Fitting a Minibinder to a Helical Face of a PBDC1 Homolog

A helix that exposes small hydrophobic side chains among polar and charged ones poses a chemical problem: a binder must cover the greasy surface without stranding groups that need hydrogen bonds. The protein PBDC1 homolog from Pezizomycotina presented such a site to a 74-residue minibinder. All structures and binding effects here were computed, and experiments would be needed to confirm them.

Target sequence: MDPLESMSTGGPLPKNFDAENASNMEDMEKQFAVKVVQHMATYWAILEKVKGSSLRLTKIDDEIYEHLKEAFPEFDPAATIDEDEMKSKTGKERWRAFMMKYEKTVDDFNFGTMVRNNAKAEYEQDSTIFVPRMQFYAVEIARNRNGLNDWIYEKAQEEKNKSN

Starting binder: MTKLEWSAEKIFEAYEDGNLDEEEMEEIEEELYEEAEEILEDMDLYEQLPEETIEELIEKSVSKIIELLKELNQ

This is the structural model for those sequences.
């Protein structure tokens, strides 16, 4: 489901959404779109500038990564994410349990963003999944620590060298 | 569809009928700057990168999205 459509149809709302007034729904859709799109664009720009393997995404990356390995021992950061399984009743319950640990400690834990369904993809319409930020952190920390995003930096350097 | 093109289309789809007036474009640009700064703070990048590099990242992400929105708005 498109995140913007979910908000406009009265589906699940972002947890940082404090306004209960129906007159604010249009402003929330616009703010939501800007936040999600800019998060995705900014993260990509960062990966082009800094190798993911050298990057931390939070002050508690170690805790998040250890928690991911414990909660999802089957998770393979190099594999393509099965969106249908992730969005299943069971999948949603597992990820919700994971992220709620951070409700008090990660300011943006439930903000929306996009994750690539596999580390070899760019952010494309067919390769992106809307997820909470805690899920994004878990997946991308694992990808970065396994060097799976470093190609983005290398590609950007190659393009820079060609322009010289 | 490229990352930047897809990003701009999602913003554009959130606004009515695809007509972004000057006031709406200014609001979007301000929000893009504010969000980029918040993202970099959340990811602790101010401690990881020089301030000049931070400014380049912010400008790059905002200006590219704004440029694409102007193209869609034609």
């Amino acid at each position: 489901m498109d995140p913007l459509e979910s908000m406009s149809t009265g589906g699940p709302l972002p947890k940082n959404f404090d306004a209960e007034n129906a007159s604010n729904m249009e402003d929330m859709e616009k703010q939501f779109a800007v936040k999600v799109v800019q998060h995705m664009a900014t993260y990509w720009a960062i990966l082009e500038k800094v190798k993911g393997s050298s990057l931390r995404l939070t002050k508690i990356d170690d805790e998040i990564y250890e928690h991911l390995k414990e909660a999802f021992p089957e998770f393979d950061p190099a594999a393509t994410i099965d969106e249908d399984e992730m969005k299943s009743k069971t999948g949603k319950e597992r990820w919700r349990a994971f992220m709620m640990k951070y409700e008090k400690t990660v300011d943006d834990f439930n903000f929306g963003t996009m994750v690539r369904n596999n580390a070899k993809a760019e952010y494309e319409q067919d390769s992106t999944i809307f997820v909470p930020r805690m899920q994004f952190y878990a997946v991308e920390i694992a990808r970065n620590r396994n060097g799976l995003n470093d190609w983005i930096y290398e590609k950007a350097q190659e393009e820079k060298n060609k322009s010289n | 569809m490229t990352k930047l093109e897809w990003s701009a289309e999602k913003i554009f789809e959130a606004y009515e009928d695809g007509n972004l007036d000057e006031e709406e474009m200014e609001e979007i640009e301000e929000e893009l700057y504010e969000e980029a700064e918040e993202i970099l703070e959340d990811m602790d990048l101010y401690e990881q990168l020089p301030e000049e590099t931070i400014e380049e990242l912010i400008e790059k992400s905002v200006s590219k999205i704004i440029e694409l929105l102007k193209e869609l708005n034609q």

The binder's three helices lay against the helical stretch of the target from about K30 to K49, and the loop after binder helix 2 reached target R56. Each design made one swap in the template, meaning the best design up to that point.

1. L57K placed a charge in binder helix 3, where leucine had rested against target A45, I46 and K49. By the score, the design was far inferior to the starting template. Lysine formed a salt bridge with target E48 but left I46, while binder K60 lost its own bridge to E48 and binder S61 its hydrogen bond to target Q38. The new ion pair probably just replaced an existing one, at the cost of hydrophobic packing.

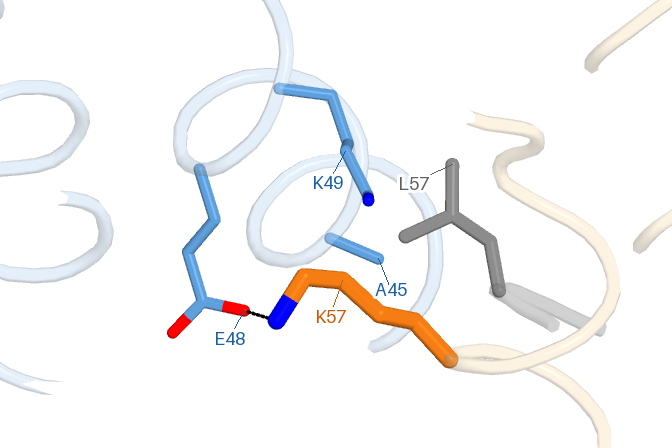
L57K with target A45, E48 and K49 in blue, the old side chain in gray and the new in orange, with the old binder laid onto the new pose. Each close-up shows one of several predicted models, with close polar atoms joined by dashes; a bond that most other predictions lack is treated as absent in the text.

2. I65V removed a carbon from a helix 3 residue that only grazed target V37, Q38 and A41. This design was superior by the score and became the template. Valine settled against target V37, and binder K3 traded target W44 for M40, M114 and E124. The smaller side chain may have let the helices seat more comfortably.

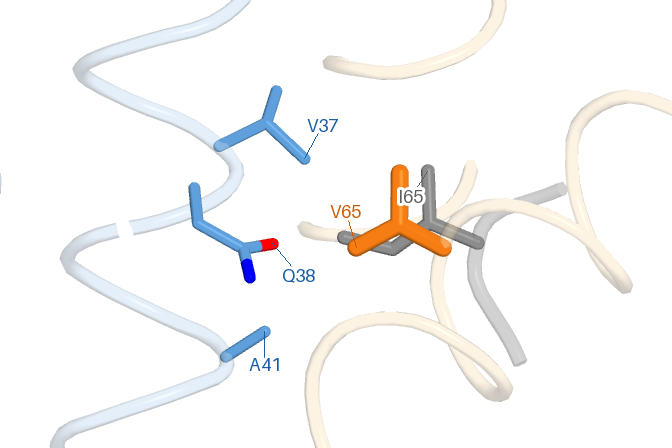
I65V beside target V37, Q38 and A41.

3. L57Y put a phenol ring in place of the leucine lying across target A45, I46 and K49. The result was far inferior by the score. Of those partners tyrosine kept only A45, which suggested that a long, flat ring could not follow the surface as branched leucine had.

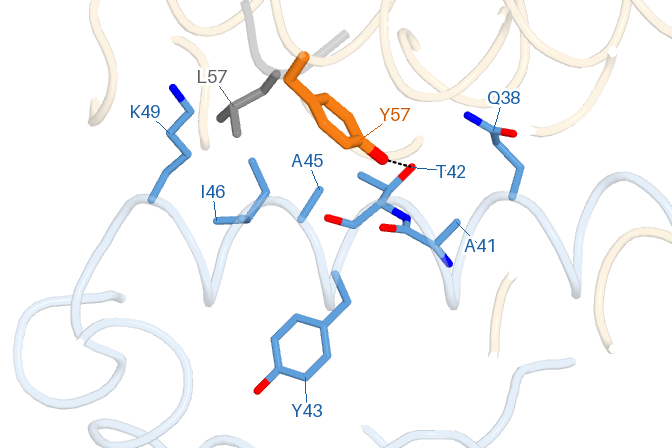
L57Y with target residues including A45, I46 and K49.

4. Q48Y changed the loop after binder helix 2, where glutamine leaned on target R56 and hydrogen-bonded to its backbone. The score rated this design far inferior. Tyrosine hardly reached R56, and binder I39 and L40 lost contact with target Q38 and T42, respectively. The amide had likely fastened the loop and helped position the adjoining helix.

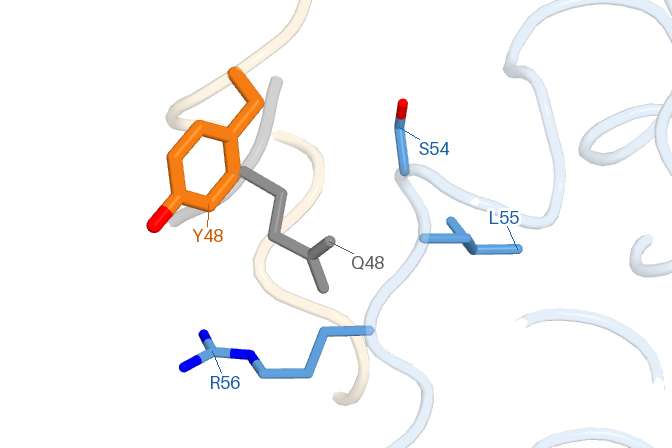
Q48Y near target S54, L55 and R56.

5. S61L replaced a helix 3 serine that hydrogen-bonded to target Q38 and T42, including the T42 backbone. It proved inferior by the score. Leucine pressed against target A41 and T42, but the hydrogen bonds disappeared and the binder shifted on the target. This close, polar spot appeared to suit a small hydroxyl better than a bulky hydrocarbon.

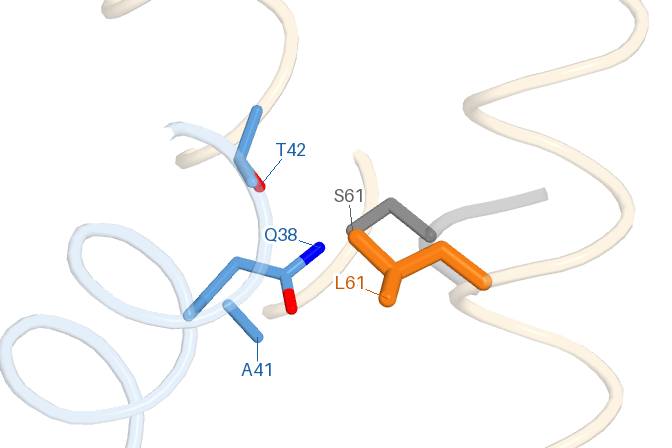
S61L facing target Q38, A41 and T42.

6. M43I altered the end of binder helix 2, where methionine reached among target H39, Y43, L57 and F136. The design was inferior to the template by the score. Isoleucine retained only target L57, and binder L40 came away from target T42 and I46. A shorter, β-branched chain probably could not extend to the aromatic rings that flexible methionine had touched.

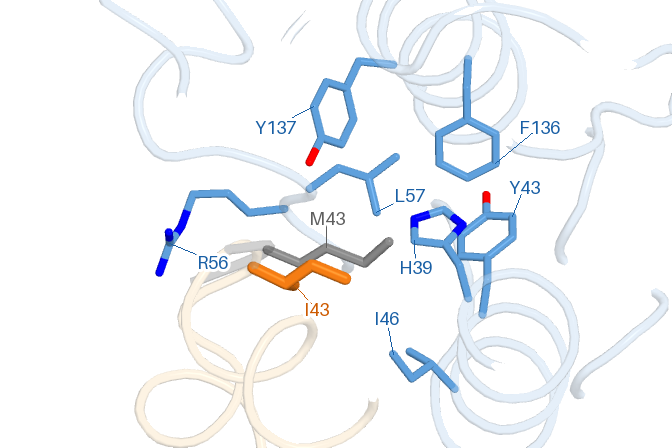
M43I with target residues including H39, Y43, L57 and F136.

7. L57F exchanged the binder leucine on target A45, I46 and K49 for an aromatic ring with no hydroxyl. By the score it was far inferior. Like tyrosine, phenylalanine held on to A45 alone, and binder L40 also lost target I46. The comparison pointed to the ring's size and shape, more than polarity, as the trouble with tyrosine.

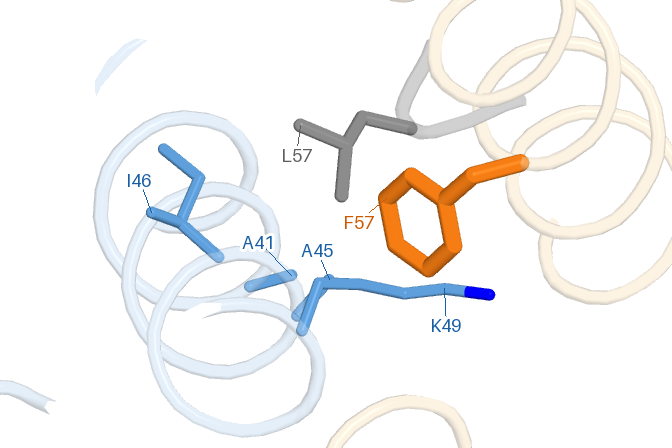
L57F beside target A41, A45, I46 and K49.

8. S7Q lengthened a helix 1 side chain whose only partner was target V37. The design came out superior by the score, so Q7 joined V65 in the template. Glutamine kept V37 and extended to target V36, M40 and M114. Its length seemed to fill space that serine had left open, a reminder that a polar residue can also contribute through packing.

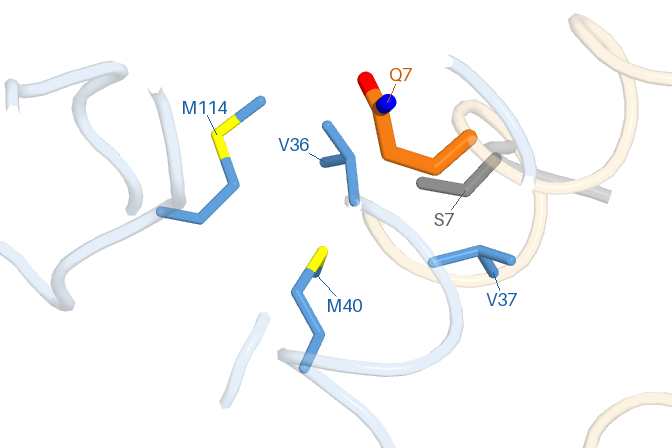
S7Q among target V36, V37, M40 and M114.

9. V62I added a carbon to a helix 3 valine that just brushed target Q38. This design was far inferior by the score. Isoleucine made the same marginal contact, and binder Q7 lost target V36, which hardly explained so large an effect. Crowding within the binder's own fold was one possibility.

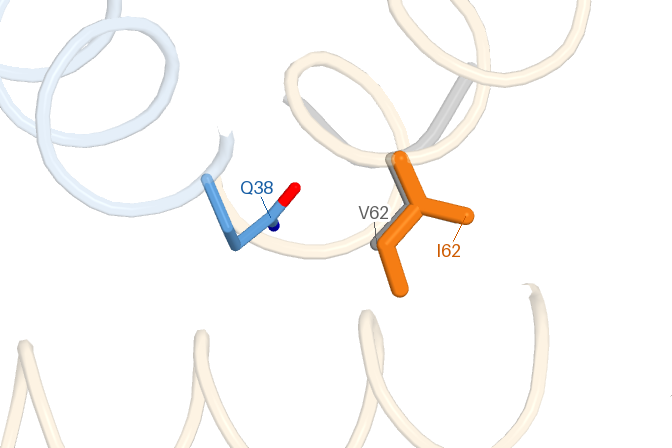
V62I near target Q38.

10. K10F set an aromatic ring in helix 1, where lysine had only skimmed target A33. The score placed it inferior to the template. Phenylalanine covered target A33, V36 and V37, while binder K3 lost target M40, M114 and Q125, and binder E16 approached the like-charged target E26. No single change clearly accounted for the result, but more local hydrophobic contact was evidently not enough.

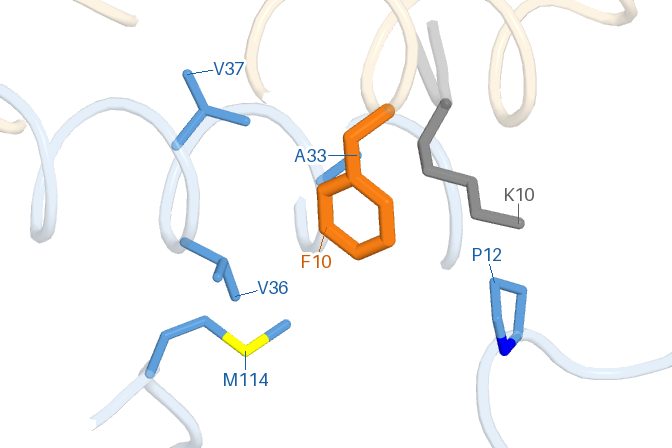
K10F with target P12, A33, V36, V37 and M114.

11. Y46F removed the hydroxyl from a binder loop residue with no consistent partner on the target. The design was about level by the score, and the template stood. Phenylalanine also stayed clear of the target, so the hydroxyl appeared to matter little.

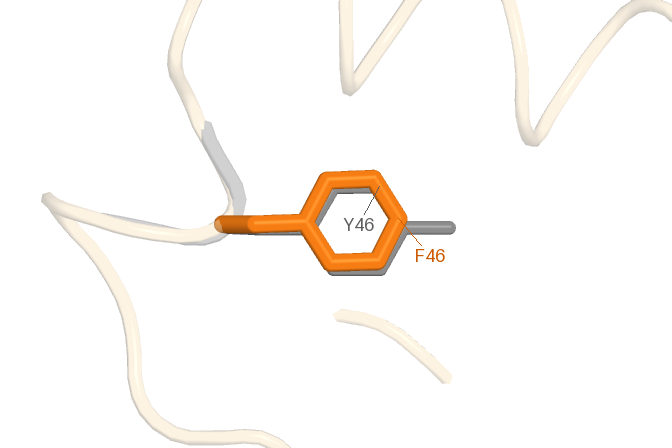
Y46F, with no target residue near enough to draw.

12. Q48N kept the loop's amide but shortened the side chain that lay on target R56 and bonded to its backbone. The outcome was far inferior by the score. Asparagine found no lasting contact with the target, and binder L40 again lost target T42. Taken with Q48Y, this implied that the position needed both a hydrogen-bonding group and glutamine's particular reach.

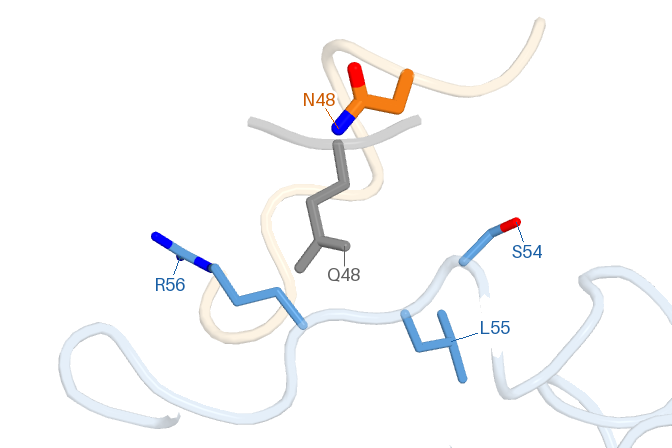
Q48N near target S54, L55 and R56.

13. K3R preserved the positive charge near the binder's N terminus, where lysine touched target M40, M114, Y123, E124, Q125 and T128. By the score the two were comparable, and lysine stayed. Arginine covered much the same surface and made a backbone-to-backbone hydrogen bond with target Y123. Either long, basic side chain seemed to serve.

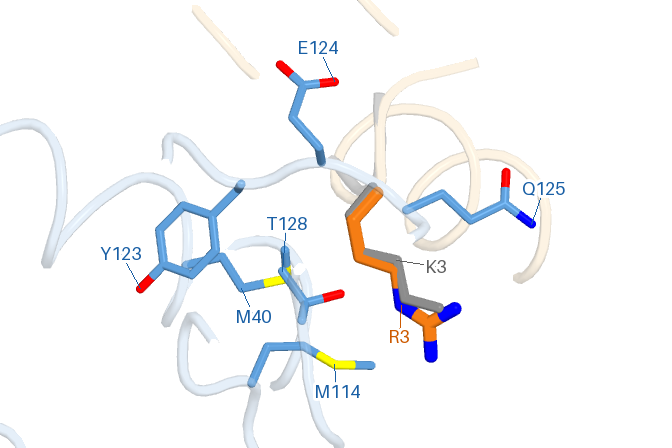
K3R among target M40, M114, Y123, E124, Q125 and T128.

14. E35A trimmed a helix 2 glutamate that sat against target K35 and Q38. The score was essentially unchanged, and the swap was not kept. Alanine still touched both residues, suggesting that the part nearest the backbone supplied the useful contact and the carboxylate added little.

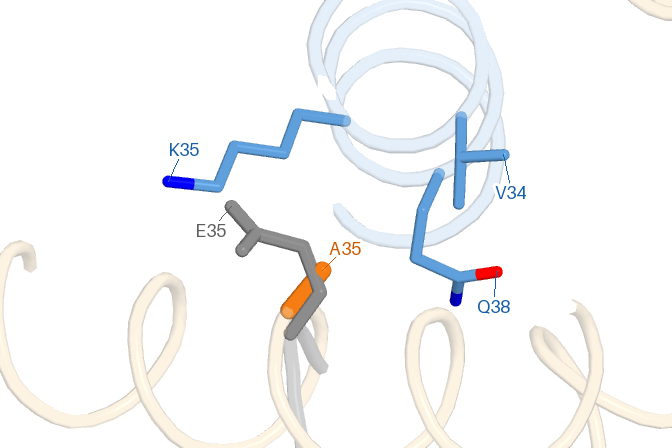
E35A beside target V34, K35 and Q38.

15. L57Y was made again, now in the template carrying Q7, where the leucine still met target A45, I46 and K49. It was once more far inferior by the score. This time tyrosine touched only K49. Every replacement at this position had given up target I46, making the loss of that packing the likeliest shared cause.

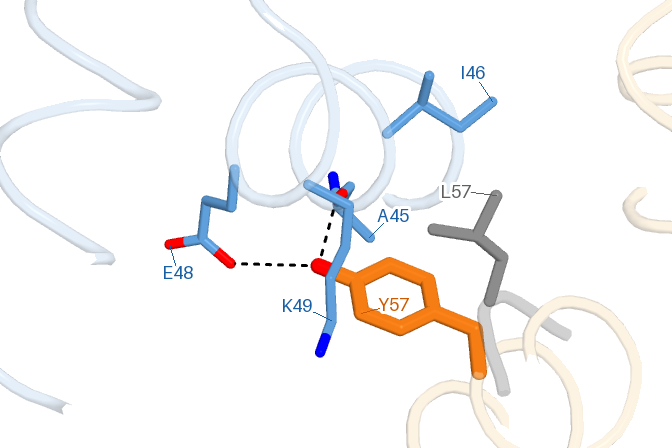
L57Y with target A45, I46, E48 and K49.

16. M43A cut back to a methyl group the binder methionine nestled among target H39, Y43, L57, F136 and Y137. The design was inferior by the score. Alanine, like isoleucine, reached only target L57, and binder I39 and L40 lost some packing. Both swaps supported the inference that methionine's value lay in reaching the aromatic cluster.

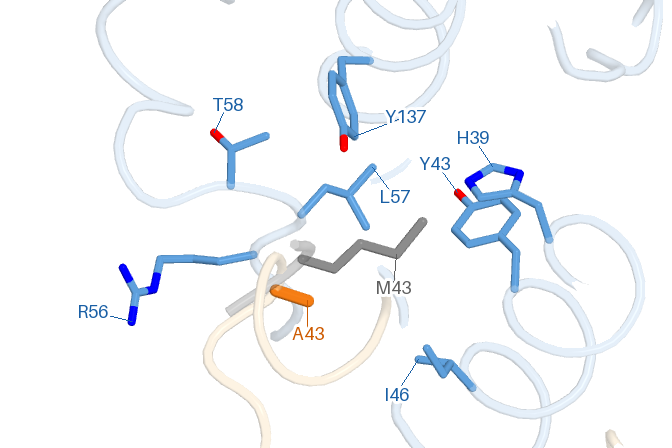
M43A with target residues including H39, Y43, L57 and Y137.

17. E31M replaced a helix 2 glutamate that made only glancing contact with target V34. Superior by the score, this design became the template. Methionine lay against target Q31 and V34, although binder K3 lost target M40, M114 and Q125. A flexible, uncharged side chain probably covered the valine better than a carboxylate, which prefers to stay in water.

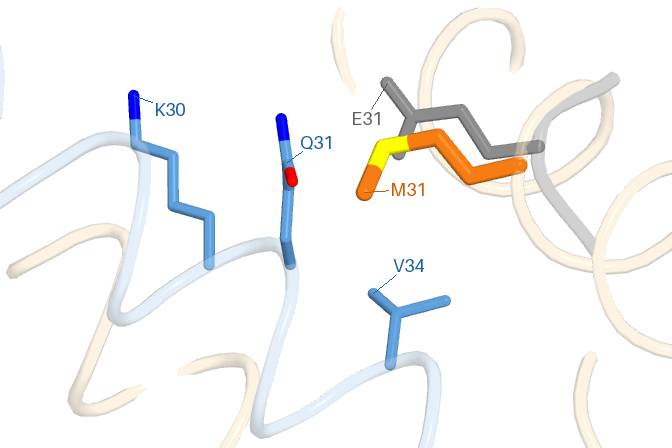
E31M beside target K30, Q31 and V34.

18. L4F enlarged a leucine near the binder's N terminus that contacted target M40, A41 and Y123. The design was on a par with the template by the score, so leucine remained. Phenylalanine kept those partners and added target W44. This edge of the site apparently had room for a ring but offered little in return.

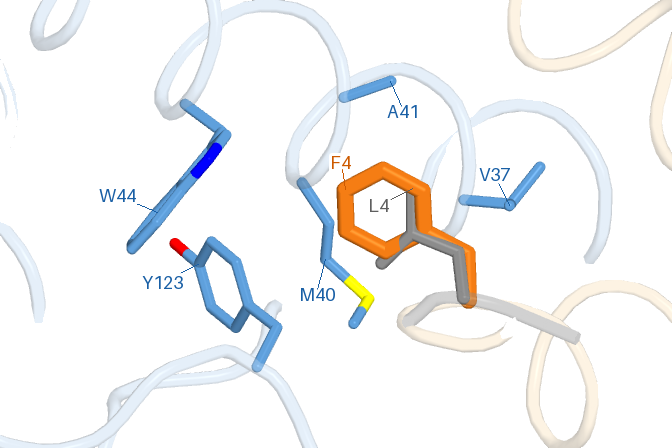
L4F among target V37, M40, A41, W44 and Y123.

The best design overall was design 17, which carried I65V, S7Q and E31M. It was far superior to the starting binder by the score, and its interface was predicted with confidence.

Final binder: MTKLEWQAEKIFEAYEDGNLDEEEMEEIEEMLYEEAEEILEDMDLYEQLPEETIEELIEKSVSKVIELLKELNQ

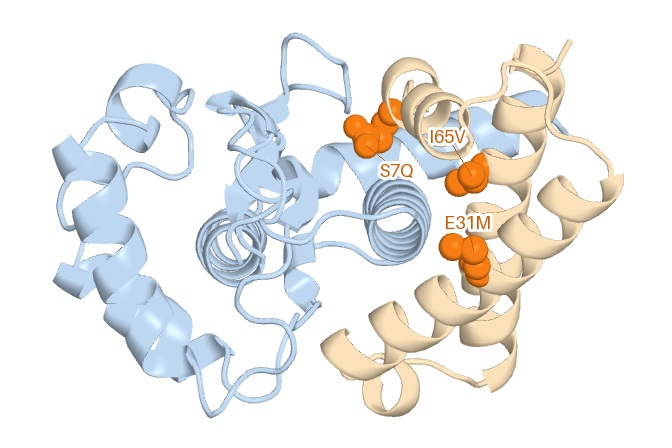
The final complex, with the target in pale blue, the binder in pale orange and the side chains that differ from the start as orange spheres.

The predictions favored a binder whose side chains matched the site in shape and reach. Binder position 57 called for leucine over target A45, I46 and K49, and position 48 for glutamine bonded to the backbone of target R56. Methionine was preferred at 43, among the target's aromatic residues, and serine at 61, beside target Q38 and T42. Binder L32, I39 and L40 also lined the modelled interface but were never varied.

The predicted gains lay along the hydrophobic strip of target V34, V36, V37 and M40, with longer glutamine at binder position 7, uncharged methionine at 31 and smaller valine at 65. Binder positions 3, 4, 35 and 46 tolerated the swaps tried. The predictions argued against lysine or aromatic rings at 57, tyrosine or a shorter amide at 48, shorter side chains at 43, and added hydrophobic bulk at 10, 61 or 62.